Student: The target is a bacterial DUF2442 domain-containing protein: MPKIKSVKPVDKRQLRVTFECGTEKLYDCSRLLTRPEFQLLKTPAFFNSVRVDPGGYGISWNDNVDISEYELWTNGKTVTAATSPGLSVSSSPIEF

The starting antibody Fv, numbered sequentially along each chain, is: VH: EVKLVESEGGLVQPGSSMKFSCTASGFSIDLYDMAWVRQVPGKGLEWVANIFEKGGATDYLDSLKSRFIISRDNAKNILYLQMSSLKSEDTATYYCARARKGLGFFYWGQGTTLTVSS VL: DIVMTQSQKFMSTSVGDRVSVTCKASQNINKLLAWYQQKPGQSPKALIYSASYRLSGVPDRFTGSGSGTDFTLTINNVQSEDLAYFCQQAKSTPYTFGGGTKLEIK

This is the structural model for those sequences.
């Protein structure tokens, strides 16, 4: 699994995760909100405080509320070329 | 509240088998690495095994690989340790723990004691 | 296997003192080092992760330092309880613990 480089909260329930390999994933936390350990994520200030763990093997909001790099990688949606500068692949000429 | 509760320990003879369970509450184990760590009298703390999230890969202390099996039931939220061919050196307090990759074990059960004595 | 060594098994101290518990790894573990406290009859309690980060609810009189192979847990204002402290490398399996250091309060 690639290590996590950065995480940014987007909307009230989603995270934009950048991995050290350069891949970006959009991870939807909504399905976690039914689980007791994730109830605090409903609070916007708490949700927005997310940080990458030292070593890059996960992200956390506190000592109890965390998500692994495995979960973010396997269940995140890869961000399309339209959301990544320089990766837009339209009918425009793209130099190889 | 996060809680981990190990099943009852016991006194068994060498060569016996035993299975510990660890019931988790306050979180779902399917998203976490889970572990067994034992505290051996006179030798201190010894990591036994990990099972990685989703019930995937396992890893063991090499000396225990042939006799110990870590497993879990994500639907029941229970972690297991199956131990066979028990020896006197397996006498210890066994702890169920929730792991954070690269950070250590932040949550521990109360522990359960296994005594292997002839 | 990475061997974790706590060279002092016992340390005599008094309430209010400052003590330093040391831990040495047999190879570079970067900062992937945890510290645990254990009271008699209880399970271990995590205090410090990544060499220097305190868990929530851990008093700031506990500080961790070090990197590579040499690590220190500094305990300011020692309390009257007899407690044991263990280090653990979190870099690679088999995860390994130091033998522990017990404070003996005079």

What is the site like?

Tutor: It spans helices, strands and loops, with acidic target residues E37, D53, D63, D66, E69 and E71 alongside R35, F38, P54, Y57, N64 and Y70. The heavy-chain CDRs and the region around light-chain CDR-L2 face it. All structures and binding effects here are computed, and none has been tested experimentally.

Student: What happens with heavy-chain K54N, G102A and L103Q?

Tutor: This trial outperforms the start in silico and becomes the parent. In CDR-H2, N54 stays against target Y70 but loses lysine's salt bridge to E71. In CDR-H3, A102 adds a methyl against target Y57, while Q103 keeps contact with target D53 and hydrogen-bonds to the P54 backbone. Heavy-chain R100 gains backbone bonds to target N62 and D63, though heavy-chain K101 loses its salt bridge to target E69. No single replacement can take the credit.

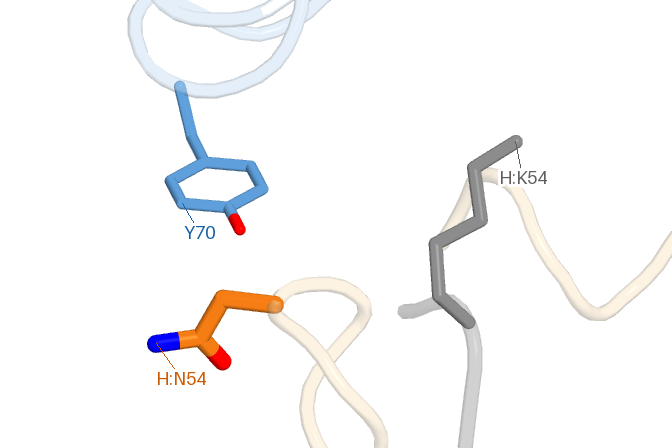
Heavy-chain K54N near target Y70, with the old binder laid onto the new pose, the old side chain gray, the new orange and the target blue. Each close-up shows one of several predicted models, with close polar atoms joined by dashes; the text counts only contacts that most of the models share.

Student: And heavy-chain L31D, in CDR-H1?

Tutor: It underperforms the parent badly in silico. Leucine rests against target R35 and F38, whereas the aspartate variant cannot be placed reliably. Despite the nearby arginine, this spot probably needs a nonpolar side chain.

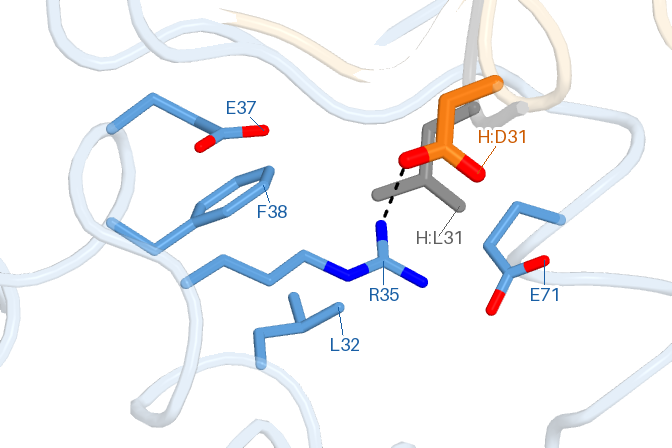
Heavy-chain L31D with target L32, R35, E37, F38 and E71.

Student: What about neighboring heavy-chain Y32T?

Tutor: It outperforms the parent in silico and is carried forward. Tyrosine only grazes target E37, F38, N64 and D66. Threonine makes no lasting contact, but heavy-chain S28 gains a hydrogen bond to target E37, so removing the ring may let the loop settle.

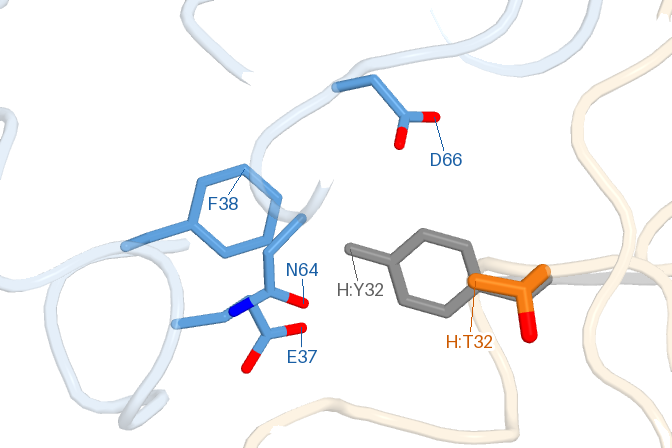
Heavy-chain Y32T with target E37, F38, N64 and D66.

Student: How do heavy-chain E53Y and Q103L fare?

Tutor: The pair underperforms in silico. In CDR-H2, Y53 trades glutamate's hydrogen bond to target S68 for one to E71, removing a like-charge pairing, and L103 sits more closely against target D53 and P54. However, heavy-chain R98 and R100 lose bonds to target N64 and N62, which may outweigh those gains.

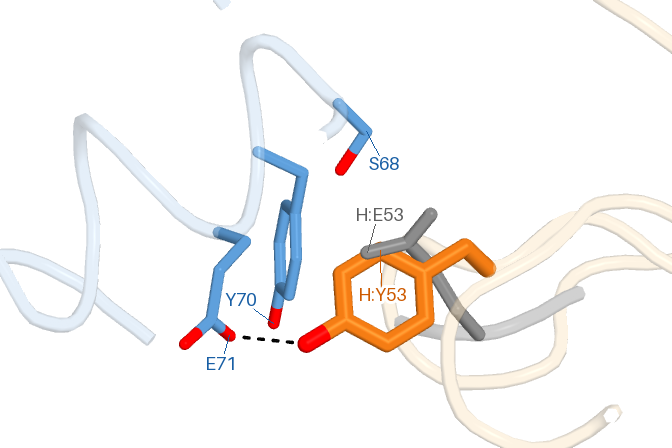
Heavy-chain E53Y with target S68, Y70 and E71.

Student: And heavy-chain F106Y with light-chain Y49A and S56R?

Tutor: In silico, they underperform the parent. Heavy-chain Y106 still meets target D63, and light-chain R56 adds contact there while keeping its backbone bond. The light-chain framework loses its ring against target P54, a plausible cost, and heavy-chain R98 loosens from target N64.

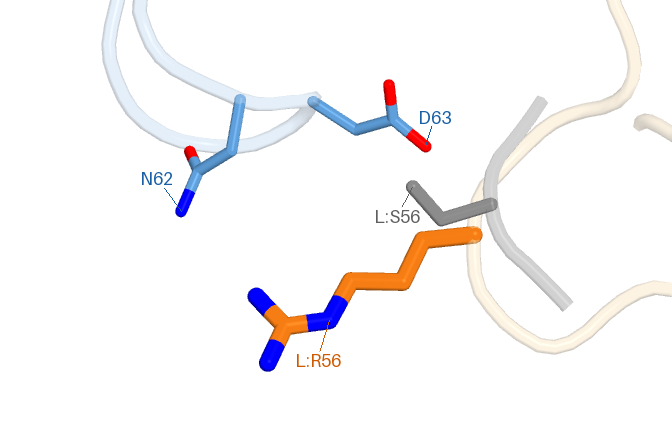
Light-chain S56R with target N62 and D63.

Student: What comes of heavy-chain F52Y and K101H?

Tutor: They underperform by a wide margin in silico. Neither ring at position 52 steadily engages the target. H101 hydrogen-bonds to target E69 where lysine lay against it. These modest changes do not explain so large a drop.

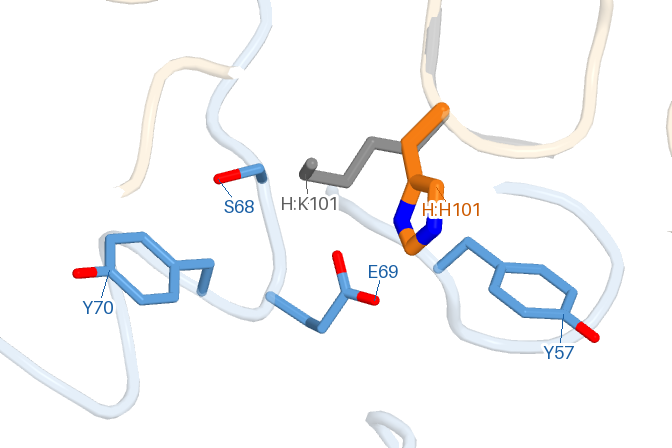
Heavy-chain K101H with target Y57, S68, E69 and Y70.

Student: How about heavy-chain N54F and Q103N with light-chain L55R?

Tutor: That combination underperforms in silico. Light-chain R55 turns a packing contact with target D63 into a salt bridge, but heavy-chain F54 loses target Y70 and heavy-chain K101 leaves target E69. Heavy-chain N103, like glutamine, only skims target D53 and P54. The new charge pair apparently cannot cover the losses.

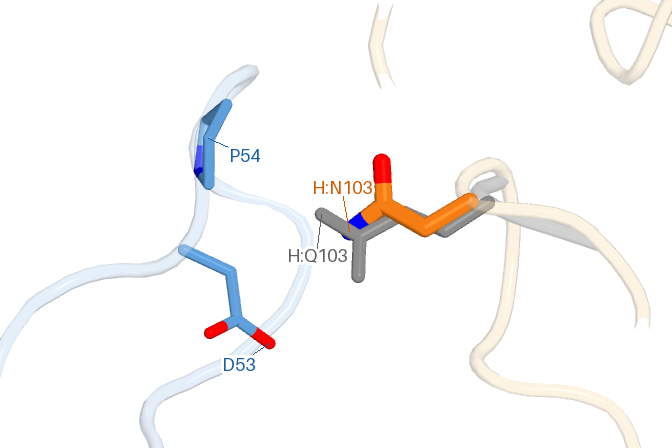
Heavy-chain Q103N with target D53 and P54.

Student: And heavy-chain E53I with N54H?

Tutor: The parent outperforms this variant in silico. Both positions still touch target Y70, and heavy-chain K101 regains its salt bridge to target E69. Isoleucine cannot hydrogen-bond to target S68, however, a loss shared with E53Y that may matter.

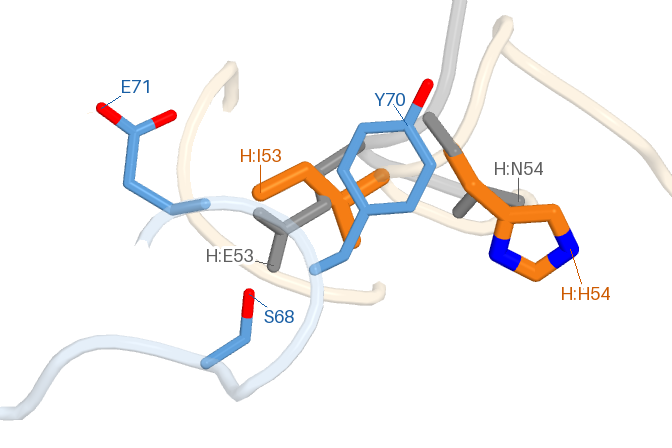
Heavy-chain E53I and N54H with target S68, Y70 and E71.

Student: What do heavy-chain K101S and light-chain L55P do?

Tutor: Together they underperform severely in silico. Serine hardly reaches target E69, and proline gives up most of leucine's contact with target D63. Heavy-chain F27 and R98 also lose contacts with target E37 and N64. Shorter reach at either replaced position could contribute.

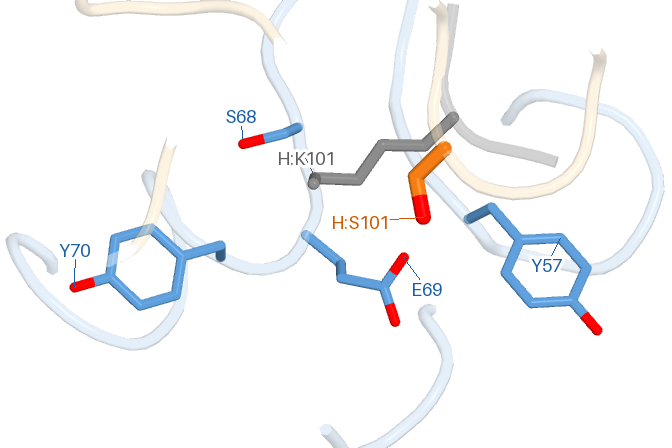
Heavy-chain K101S with target Y57, S68, E69 and Y70.

Student: And heavy-chain R100D alone?

Tutor: It greatly underperforms in silico. Arginine forms a salt bridge with target D66 and hydrogen-bonds to the N62 and D63 backbone. With aspartate, no dependable arrangement emerges, probably because this acidic stretch repels it.

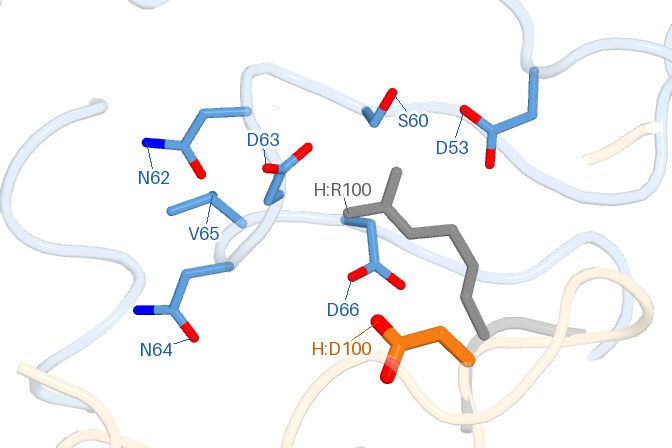
Heavy-chain R100D, laid onto the earlier design's pose, with target D53, S60 and N62 through D66.

Student: What about heavy-chain Y107N, in CDR-H3?

Tutor: It roughly ties in silico, so the parent stays. Tyrosine lies against target D63 and N64 and bonds to their backbone, while asparagine merely brushes N64. New bonds from heavy-chain R98 and R100 to target D63 and S60 may compensate.

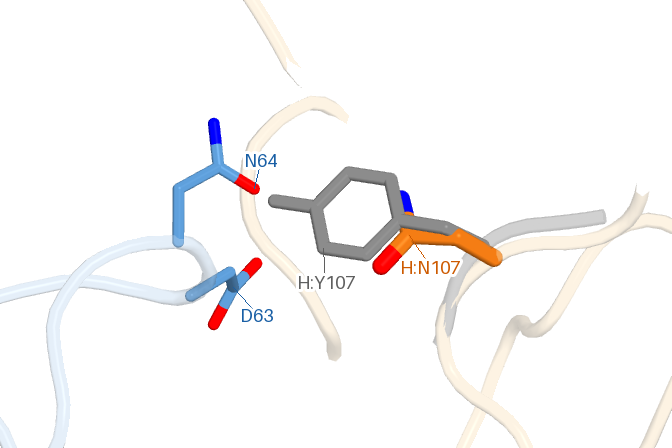
Heavy-chain Y107N with target D63 and N64.

Student: How do heavy-chain T32R and A57K fare?

Tutor: They outperform the parent in silico, and both are kept. Where threonine had no steady partner, R32 forms salt bridges with target E37 and D66 and bonds to the N64 and D66 backbone. Its long, positive side chain suits these acids and carbonyls, although heavy-chain S28 gives up hydrogen bonds. Position 57 makes no stable contact either way, so R32 is the likelier contributor, but this trial does not isolate it.

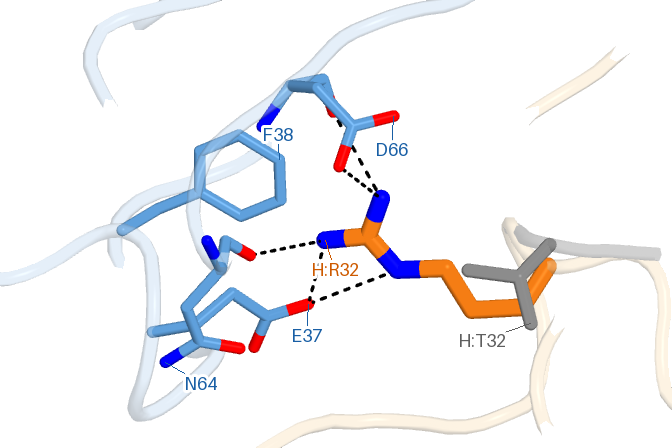
Heavy-chain T32R with target E37, F38, N64 and D66.

Student: And heavy-chain G26M, in CDR-H1?

Tutor: It comes out about level in silico and is not kept. Both residues only graze target P36, E37 and N64, so the added side chain seems to find little to hold.

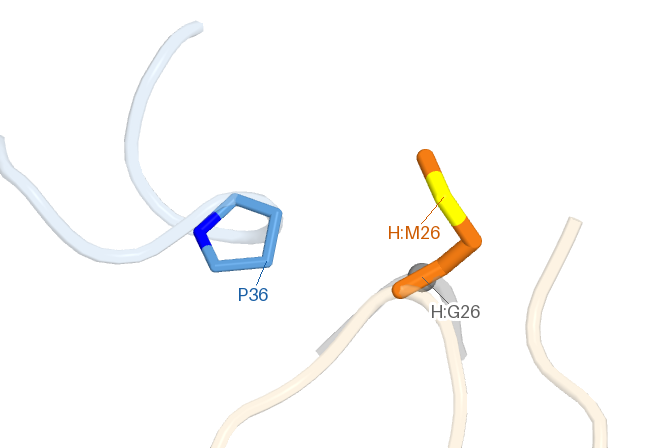
Heavy-chain G26M with target P36.

Student: What happens with heavy-chain R32L, F106M and Y107R?

Tutor: In silico, this trial underperforms heavily. Leucine cannot make arginine's salt bridges or hydrogen bonds, and M106 loses the ring's contact with target D63. R107 bonds to target N64 but lacks tyrosine's packing and backbone bonds. The damage may be shared.

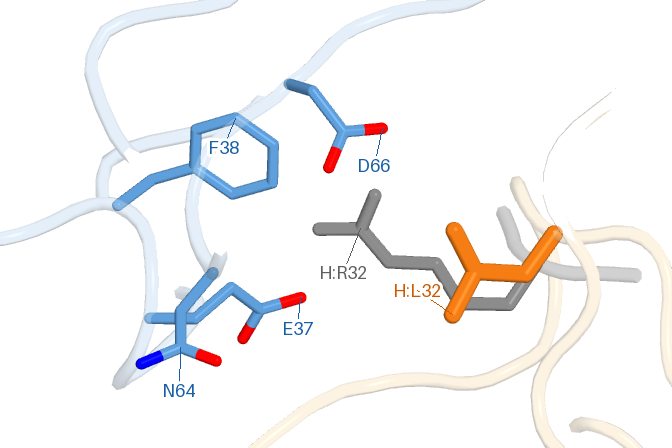
Heavy-chain R32L with target E37, F38, N64 and D66.

Student: And heavy-chain G55I, in CDR-H2?

Tutor: The result is essentially unchanged in silico, and the parent remains. Isoleucine, like glycine, has only glancing contact with target Y70, suggesting a peripheral position.

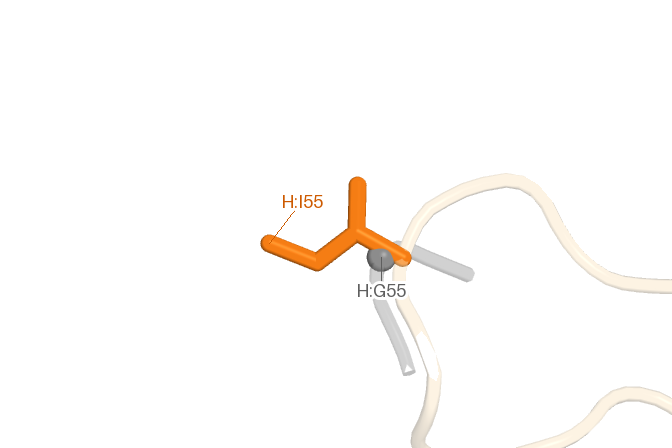
Heavy-chain G55I, with no target residue close enough to draw.

Student: What about heavy-chain R32T and Q103T with light-chain Y53E?

Tutor: They underperform sharply in silico. Heavy-chain T32 gives up the network around target E37 and D66. Target P54 loses both its backbone bond from heavy-chain Q103 and its contact with the light-chain tyrosine. Making the binder more negative probably also suits this acidic surface poorly.

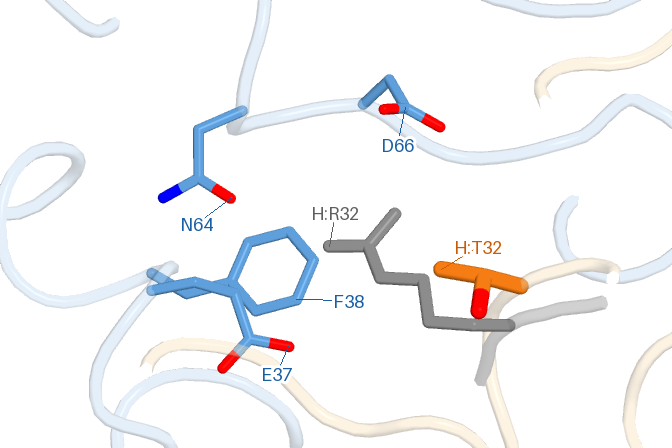
Heavy-chain R32T with target E37, F38, N64 and D66.

Student: And heavy-chain S28Y, E53K and A102F?

Tutor: The parent far outperforms them in silico. Y28 touches target R35 and P36 but loses the backbone bond to E37. K53 removes the like charge near target E71, yet forfeits the S68 bond and Y70 contact. F102 meets target Y57, as alanine does. Added bulk may shift the loops, since heavy-chain L31 also leaves target F38.

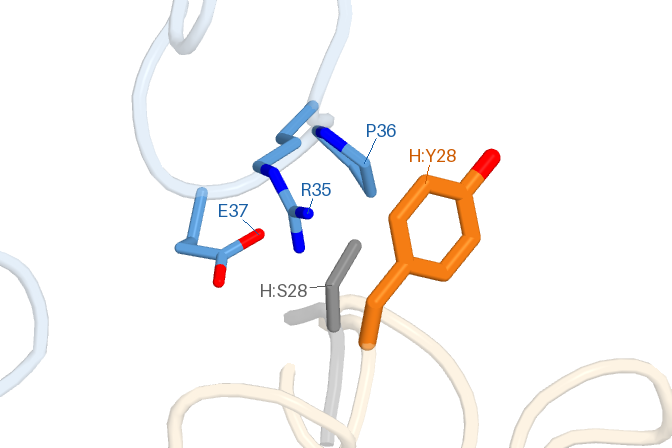
Heavy-chain S28Y with target R35, P36 and E37.

Student: Which design is best overall?

Tutor: The one carrying heavy-chain Y32R, K54N, A57K, G102A and L103Q relative to the start: VH: EVKLVESEGGLVQPGSSMKFSCTASGFSIDLRDMAWVRQVPGKGLEWVANIFENGGKTDYLDSLKSRFIISRDNAKNILYLQMSSLKSEDTATYYCARARKAQGFFYWGQGTTLTVSS VL: DIVMTQSQKFMSTSVGDRVSVTCKASQNINKLLAWYQQKPGQSPKALIYSASYRLSGVPDRFTGSGSGTDFTLTINNVQSEDLAYFCQQAKSTPYTFGGGTKLEIK

It far outperforms the start in silico, with a confidently predicted interface.

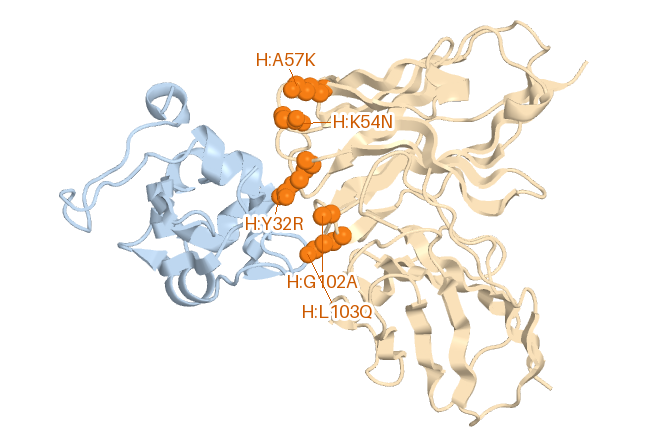
The final complex, with the target pale blue, the binder pale orange and side chains that differ from the start as orange spheres.

Student: What does this target want from a binder?

Tutor: The predictions favor arginines at heavy-chain 32, 98 and 100, pairing with target E37, D53 and D66 and bonding to nearby backbone. Around them, they favor nonpolar heavy-chain L31 against target R35 and F38, light-chain tyrosines against target P54, and heavy-chain F106 and light-chain L55 against target D63.

Combined replacements lend more tentative support to heavy-chain E53 and Q103 as hydrogen-bond partners, N54 beside target Y70, and a long heavy-chain K101 next to a small A102. Heavy-chain 26, 55 and 107 each tolerate a replacement without gain. The predictions disfavor acidic residues at heavy-chain 31 and 100, and new contacts that come at the expense of existing ones.